Scientist: The target is a putative bacterial 5'(3')-deoxyribonucleotidase: MNNLEKKIVYVDMDFTLCDFGASYLQYKQLHPEEAFPHSVPGFFIGLAPTLGAIETFQWLNEKQDIDLYILTAPSIRNPHSYTEKRLWVEKHLGLEAAYKLIISPNKGLNKGHYLIDDYTEGKGQENFEGKILQFGSKEFPDWKSVQSFFERGY

The starting minibinder, 66 residues long, is: MKELLKELKKKDLKEAKYAKREIFRKFFRLVEQNQSEKAVIKIQTKYIKFFKKISKLIKEKKKKEQ

Predicted complex (target, then binder):
């Protein structure tokens, strides 16, 4: 029954599913005295999804041969980041997706086939043995480009 | 900073958006490496002014591309 090989796909949150940069800049505009917007309670739960993030995540999750996870590093200096990331996933992607949330300071500990992430190093990504689809790169500038990659075969 | 804006003016919309994203990544790494609130605010003040100029430039490029 579970002998069929599934492709394990990981998706990052900050700068990938979540529009971290836009919210960071907006907060600094309103609160220039706050050195660490991403340490303020409410920052992570309040992040908007990036354009196409929700639709593409759901599209991937519907594939019978894909085992889809969210793999995100915690903001260590912000204890709220753990809870708020969990709440963000439920709010935008539903409770089922929350069962697939991995919060890890070292992404290289996770075996898998694909990692959609805006960085290729720094949180253990450099030790990920599968293929990294670098979100926001010239090759993968948006969610449409990520979907096209998977449409061509994986 | 002024030199980087001059180069961004020459780029098309797609390249300018990519460049803005790369500059933000570098900026955020500088912020993450610093523990001092004063140092972080100094870095932020410099880069936030710059990002406002970049955002205005990108807005103008969007109007040109219809």
């Amino acid at each position: 029954m579970n002998n069929l090989e599934k492709k394990i796909v990981y998706v990052d949150m900050d700068f990938t599913l979540c529009d971290f940069g836009a919210s960071y800049l907006q907060y600094k505009q309103l609160h220039p005295e706050e050195a660490f917007p991403h340490s303020v309670p409410g920052f992570f739960i309040g992040l908007a999804p990036t354009l196409g993030a929700i639709e593409t995540f759901q599209w991937l999750n519907e594939k019978q041969d894909i085992d889809l996870y969210i793999l995100t590093a915690p903001s260590i200096r912000n204890p709220h980041s753990y809870t708020e990331k969990r709440l963000w996933v439920e709010k935008h992607l539903g409770l089922e997706a929350a069962y697939k949330l991995i919060i890890s300071p070292n992404k290289g500990l996770n075996k898998g086939h694909y990692l959609i992430d805006d960085y290729t190093e720094g949180k253990g990504q450099e030790n990920f043995e599968g293929k990294i689809l670098q979100f926001g790169s010239k090759e993968f500038p948006d969610w449409k480009s990520v979907q096209s990659f998977f449409e061509r075969g994986y | 900073m002024k030199e980087l804006l001059k180069e961004l003016k020459k780029k098309d919309l797609k390249e300018a958006k990519y460049a803005k994203r790369e500059i933000f990544r570098k900026f955020f790494r500088l912020v993450e490496q610093n523990q001092s609130e004063k140092a972080v605010i100094k870095i932020q003040t410099k880069y936030i002014k710059f990002f406002k100029k970049i955002s205005k430039l990108i807005k103008e490029k969007k109007k040109k591309e219809q």

Where do they meet?

Colleague: All the structures and binding effects here come from computation, not measurement. The binder's second helix lays Phe24, Phe27 and Phe28 against a hydrophobic patch formed by target Phe15, Phe20, Tyr24 and Leu25, while its arginines reach toward target Tyr119 and Phe135. The third helix covers target Leu25, Lys28, Ala35 and Phe36.

Scientist: With that design as the parent, what does Arg25→Ala/Val31→Arg in the binder do?

Colleague: The modelled interface deteriorates sharply, leaving no reliable binding pose. In the parent's second helix, Arg25 rests on target Tyr119 and hydrogen-bonds to the backbone of target Phe135, while Val31 grazes target Tyr24. Alanine cannot replace that arginine's interactions, and Arg31 brings charge near an aromatic surface, so either swap could be responsible.

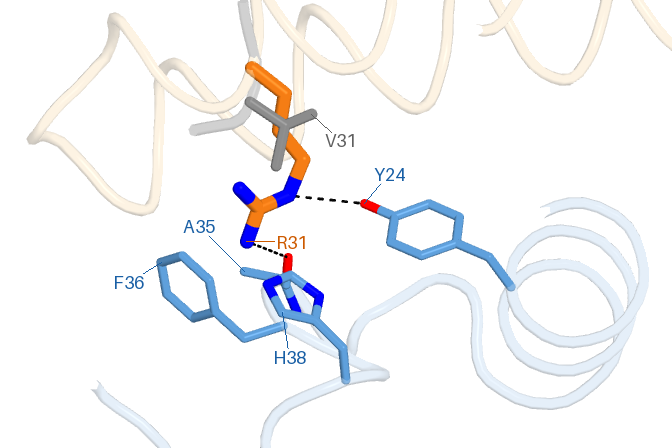
Val31→Arg, with the old side chain gray, the new one orange, and target Tyr24, Ala35, Phe36 and His38 blue. Here and below, any dashes link polar atoms that lie close in one sampled model; the text follows the consensus of the predictions, so the two can differ.

Scientist: What about Arg21→Glu/Arg25→Met?

Colleague: That is predicted to diminish binding. Binder Arg21 hydrogen-bonds to the backbone of target Phe15 and touches target Phe135 and Gly136, whereas glutamate finds no lasting partner. Met25 lies against target Asp118 and Tyr119, but its side chain cannot donate arginine's hydrogen bond.

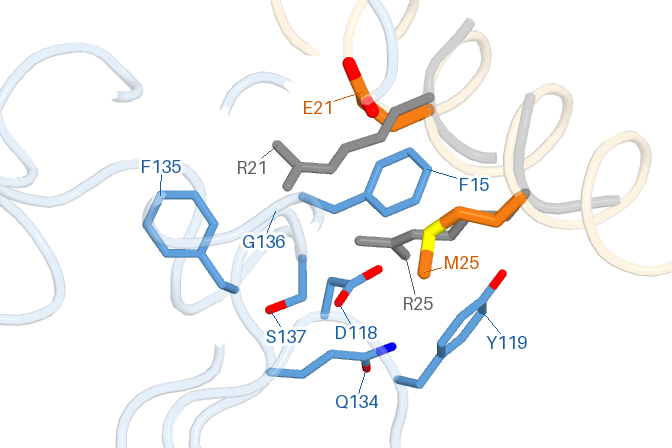
Arg21→Glu/Arg25→Met with target Phe15, Asp118, Tyr119, Phe135 and Gly136.

Scientist: And Phe27→Leu/Glu32→Lys, along the same helix?

Colleague: The modelled interface deteriorates. Leucine loses the ring's contact with target Tyr24. Binder position 32 gives up a hydrogen bond to target His38 and puts a positive charge near target Lys123, which probably repels it. A new contact between binder Val31 and target Phe36 apparently cannot compensate.

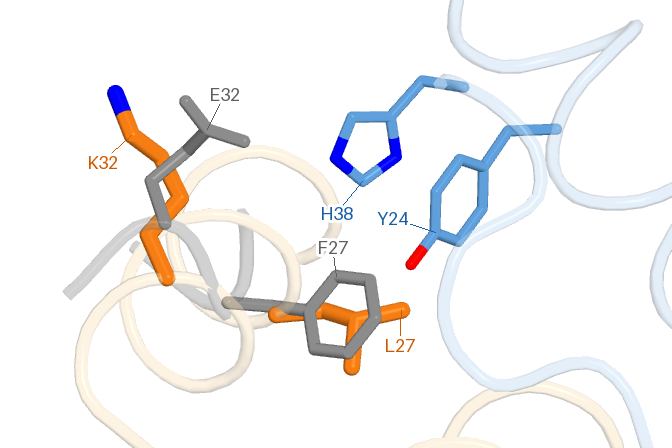
Phe27→Leu/Glu32→Lys with target Tyr24 and His38.

Scientist: How does Arg21→His/Gln35→Asp fare?

Colleague: Predicted binding is about the same, so the parent stays. Histidine touches target Phe15 and Gly136 without arginine's hydrogen bond. In the binder's loop, Asp35 turns a hydrogen bond with target Arg77 into a salt bridge. The swaps may cancel, or both may matter little.

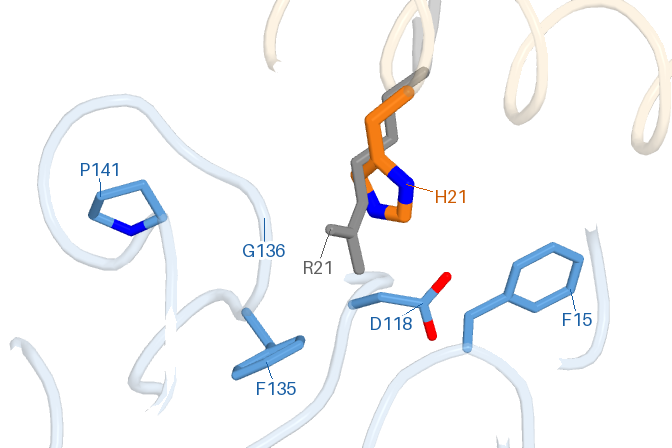
Arg21→His with target Phe15, Phe135 and Gly136.

Scientist: What comes of Phe24→Trp/Arg29→Phe/Phe51→Leu?

Colleague: The modelled interface holds level, and the variant is not kept. Tryptophan covers target Phe15, Gly21, Tyr24 and Leu25 just as phenylalanine does, suggesting room for a larger ring. Binder positions 29 and 51 let go of target Tyr119 and Leu25 respectively, and binder Phe28 leaves target His38. Perhaps offsetting that, binder Arg25 gains a hydrogen bond to the target's Asp118 backbone, and binder Ile48 reaches target Leu25.

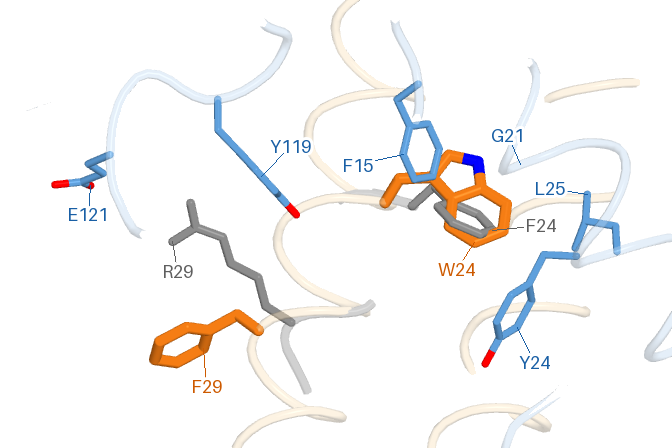
Phe24→Trp/Arg29→Phe with target Phe15, Tyr24, Leu25, Tyr119 and Glu121.

Scientist: And Arg25→Tyr/Phe28→Leu?

Colleague: This pair is predicted to diminish binding. Tyrosine meets target Phe15 and Asp118 but lacks arginine's bond to the target's Phe135 backbone. Leucine keeps target Phe15, Phe20 and Tyr24 while losing His38. The hydrogen bond from binder Gln35 to target Arg77 also disappears.

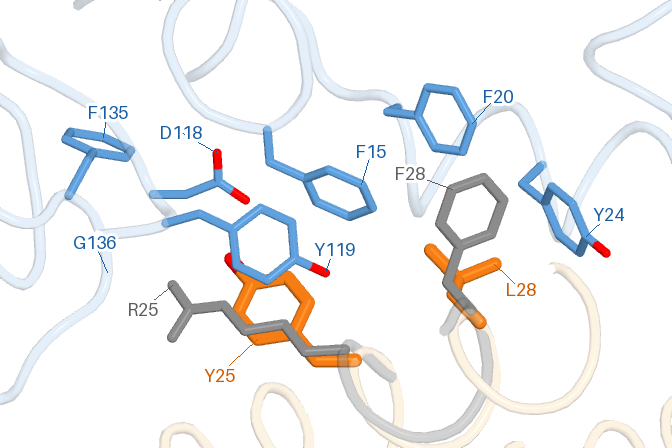
Arg25→Tyr/Phe28→Leu with target Phe15, Phe20, Tyr24, Asp118 and Phe135.

Scientist: What happens with Phe24→Met/Phe28→Glu/Gln44→Tyr?

Colleague: The modelled interface deteriorates severely, and the binder cannot be placed with confidence. Two rings leave the hydrophobic patch, one replaced by a charge that is probably costly to bury. The third helix also loses Gln44, which hydrogen-bonds to target Tyr24, Lys28 and the Ala35 backbone.

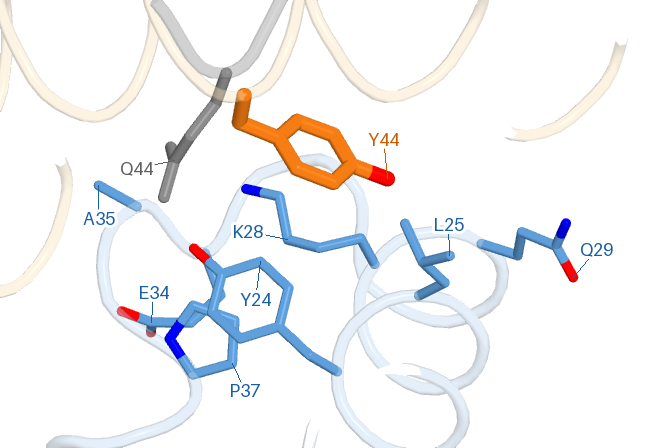
Gln44→Tyr with target Tyr24, Lys28 and Ala35.

Scientist: What about Lys20→Tyr/Gln44→Glu?

Colleague: That is predicted to boost binding, and it becomes the parent. Glu44 keeps the hydrogen bond to target Tyr24, loses the one to the Ala35 backbone, and forms a salt bridge with target Lys28. On the second helix, Tyr20 brushes target Leu25, where lysine has no stable contact, and binder Val31 now meets target Phe36. The charge pairing looks favorable, but neither swap is tested alone.

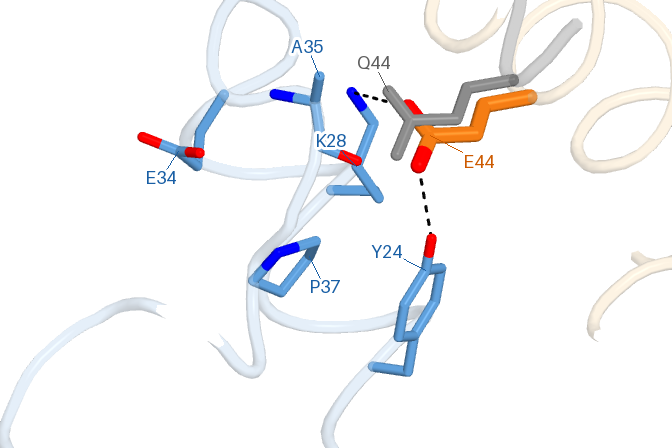
Gln44→Glu with target Tyr24, Lys28 and Ala35.

Scientist: How does that parent respond to Glu37→Phe/Glu44→Trp?

Colleague: Predicted binding diminishes greatly, with no dependable pose. Binder Glu37 sits against target Ala35, and Glu44 links to target Tyr24 and Lys28. Tryptophan cannot form that salt bridge, and the two bulky rings may crowd the third helix off the target.

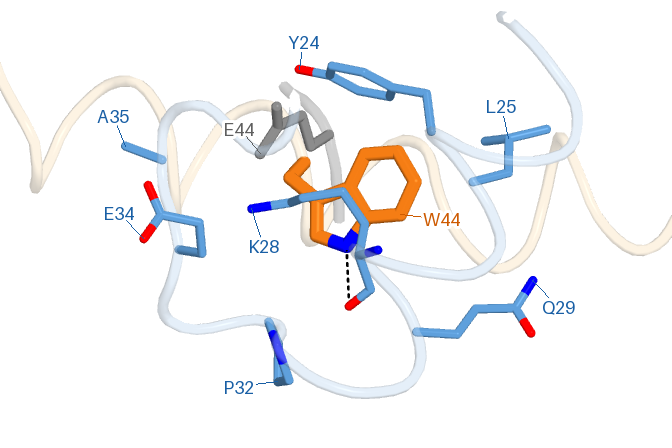
Glu44→Trp with target Tyr24, Leu25, Lys28 and Ala35.

Scientist: And Phe24→Asp/Val31→Leu?

Colleague: The modelled interface deteriorates badly, and no convincing complex emerges. Aspartate offers a small, charged group where the binder's ring covers target Phe15, Gly21, Tyr24 and Leu25. That seems the likelier cause, though enlarging binder Val31 beside target Phe36 could contribute.

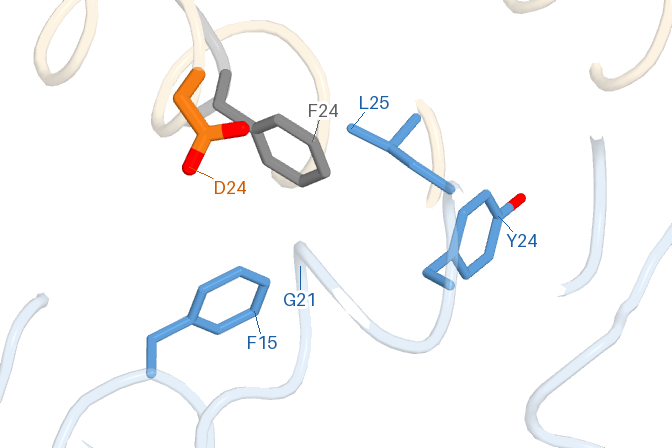
Phe24→Asp with target Phe15, Gly21, Tyr24 and Leu25.

Scientist: What does Ile41→Leu/Phe51→Leu do on the third helix?

Colleague: The modelled interface improves, and both swaps carry forward. Leu41 retains target Ala35 but drops isoleucine's contact with target Glu33, while Leu51 loses phenylalanine's contact with target Leu25. Those local changes do not explain the gain, although a new salt bridge between binder Glu32 and target Lys123 may help.

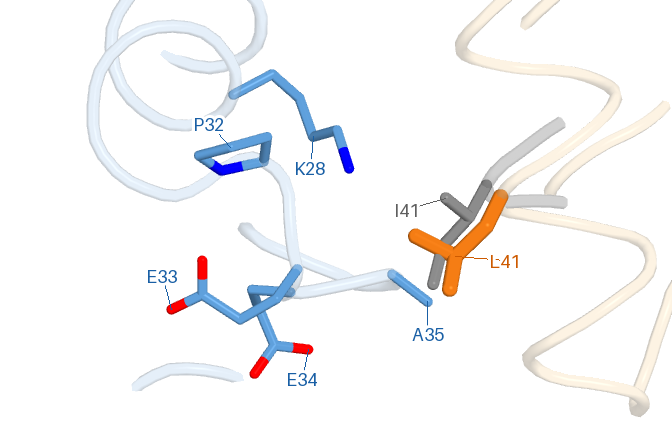
Ile41→Leu with target Glu33, Glu34 and Ala35.

Scientist: What about Phe28→Leu/Glu44→Lys/Ile48→Thr?

Colleague: It is predicted to diminish binding drastically, leaving the pose unresolved. Lys44 would face target Lys28 with a like charge in place of a salt bridge. Binder position 28 also loses its ring among the target's aromatics, and threonine puts a polar group where Ile48 leans on target Leu25 and Lys28. All three may hurt.

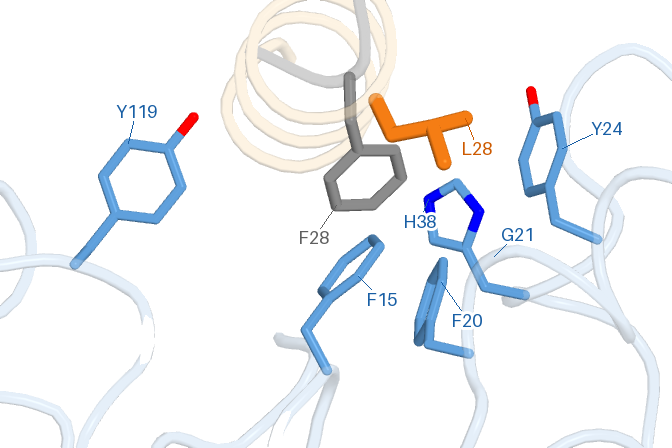
Phe28→Leu with target Phe15, Phe20, Tyr24 and His38.

Scientist: And Glu37→Asp/Lys62→Arg?

Colleague: Predicted binding is essentially unchanged, so the parent stands. Either acid at binder position 37 touches target Ala35, and neither base at 62, far along the third helix, engages the target consistently.

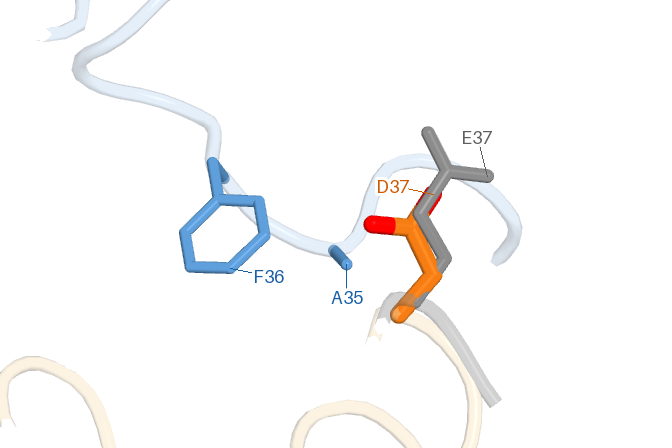
Glu37→Asp with target Ala35 and Phe36.

Scientist: How does Glu37→Asp/Ile48→Val/Lys52→Val fare?

Colleague: The modelled interface improves, making this the parent. Asp37 still touches target Ala35, and Val48 keeps target Leu25 and Lys28. Unlike lysine, Val52 settles against target Leu25 and Gln29. Binder Tyr20 and Leu51 also close around that leucine, and binder Gln35 gains a backbone hydrogen bond to target Arg77. Fuller hydrophobic cover of target Leu25 is a plausible explanation.

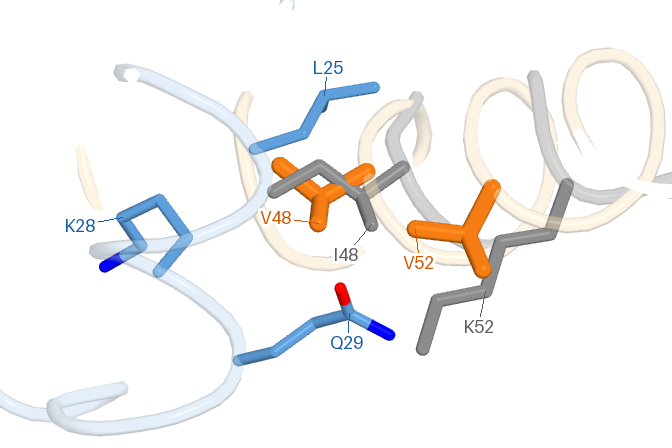
Ile48→Val/Lys52→Val with target Leu25, Lys28 and Gln29.

Scientist: What follows from Tyr20→Leu/Arg25→Tyr/Arg29→His?

Colleague: Predicted binding diminishes steeply. Leu20 loses target Leu25. Tyr25 hydrogen-bonds to target Asp118, but arginine's bonds to target Tyr119 and the Phe135 backbone are gone. His29 keeps neither arginine's contact with target Tyr119 nor its salt bridge to target Glu121. The binder's links to target Lys123 and Arg77 vanish too, suggesting a wider polar network comes apart.

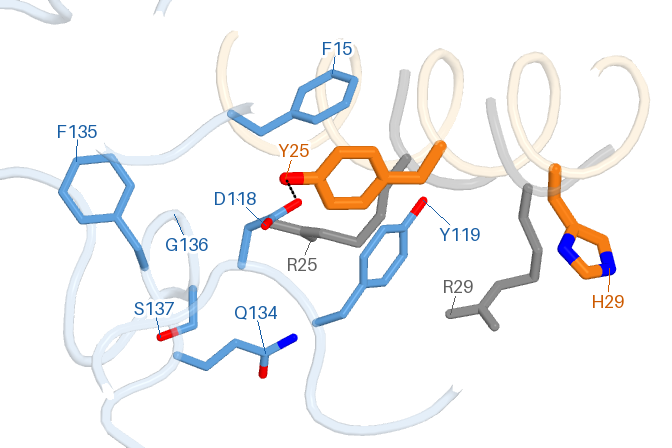
Arg25→Tyr/Arg29→His with target Phe15, Asp118, Tyr119 and Phe135.

Scientist: And Glu44→Gln/Val52→Ile?

Colleague: The modelled interface is comparable, and the parent is retained. Gln44 trades the salt bridge for hydrogen bonds to target Lys28 and the Ala35 backbone, while still bonding to target Tyr24. Isoleucine, like valine, meets target Leu25 and Gln29. A charge at binder position 44 therefore seems optional.

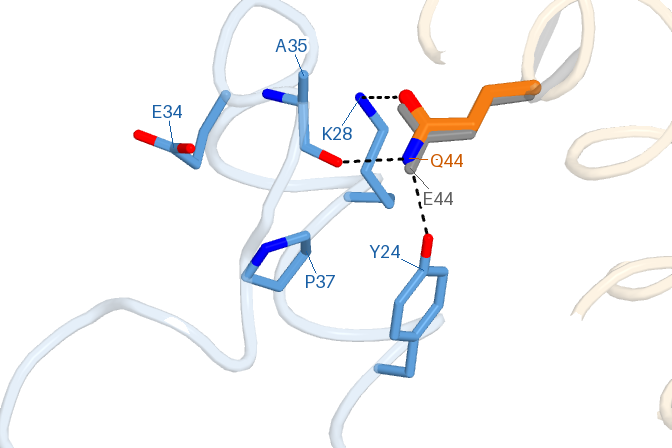
Glu44→Gln with target Tyr24, Lys28 and Ala35.

Scientist: What about Tyr18→Phe/Phe24→Leu/Leu41→Tyr?

Colleague: The modelled interface deteriorates greatly, with no trustworthy placement. Binder Tyr18, beside target Ser137 and Lys138, loses its hydroxyl, position 24 loses its ring on the hydrophobic patch, and position 41 gains bulk next to target Ala35. Leucine may cover the patch too poorly, but the effects cannot be separated.

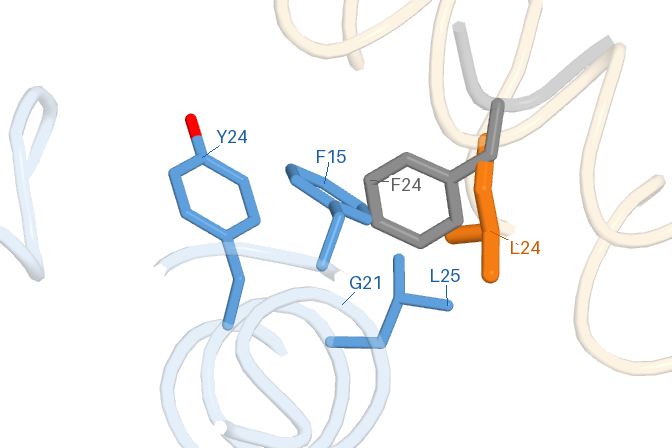
Phe24→Leu with target Phe15, Gly21, Tyr24 and Leu25.

Scientist: Which design comes out best overall?

Colleague: The parent carrying Lys20→Tyr/Glu37→Asp/Ile41→Leu/Gln44→Glu/Ile48→Val/Phe51→Leu/Lys52→Val. Its interface is confidently modelled and improves greatly on the start. Its sequence is: MKELLKELKKKDLKEAKYAYREIFRKFFRLVEQNQSDKAVLKIETKYVKFLVKISKLIKEKKKKEQ

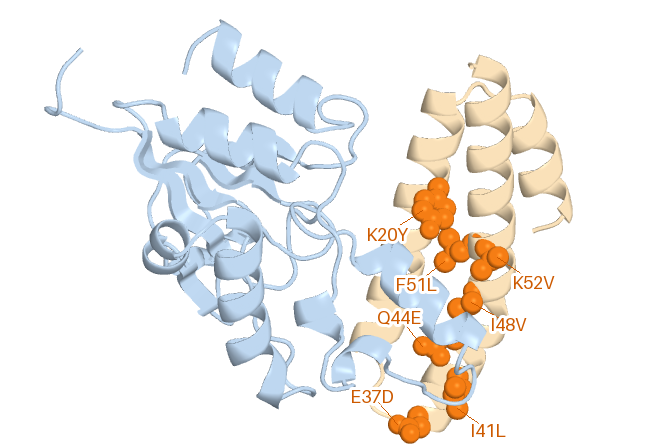
The whole final complex, with the target pale blue, the binder pale orange, and side chains that differ from the start as orange spheres.

Scientist: So what does this target want from a binder?

Colleague: Every variant combines swaps, so the lessons for single positions are inferences. The predictions favor aromatic rings at binder positions 24, 27 and 28, over the patch around target Phe15 and Tyr24, with tryptophan tolerated at 24. Beside these, they favor binder Arg25 for hydrogen bonds to the target backbone, and Glu32 opposite target Lys123. Binder Arg29 pairs with target Glu121, though it and Arg21 appear more replaceable.

On the third helix, they favor glutamate or glutamine at 44, facing target Tyr24 and Lys28, and aliphatic side chains at 48, 51 and 52, which join binder Tyr20 around target Leu25. They disfavor variants that put acids or smaller, nonaromatic side chains at binder positions 24 or 28, remove Arg25, place bulky rings at 37, 41 or 44, or set lysine opposite the target's own lysines.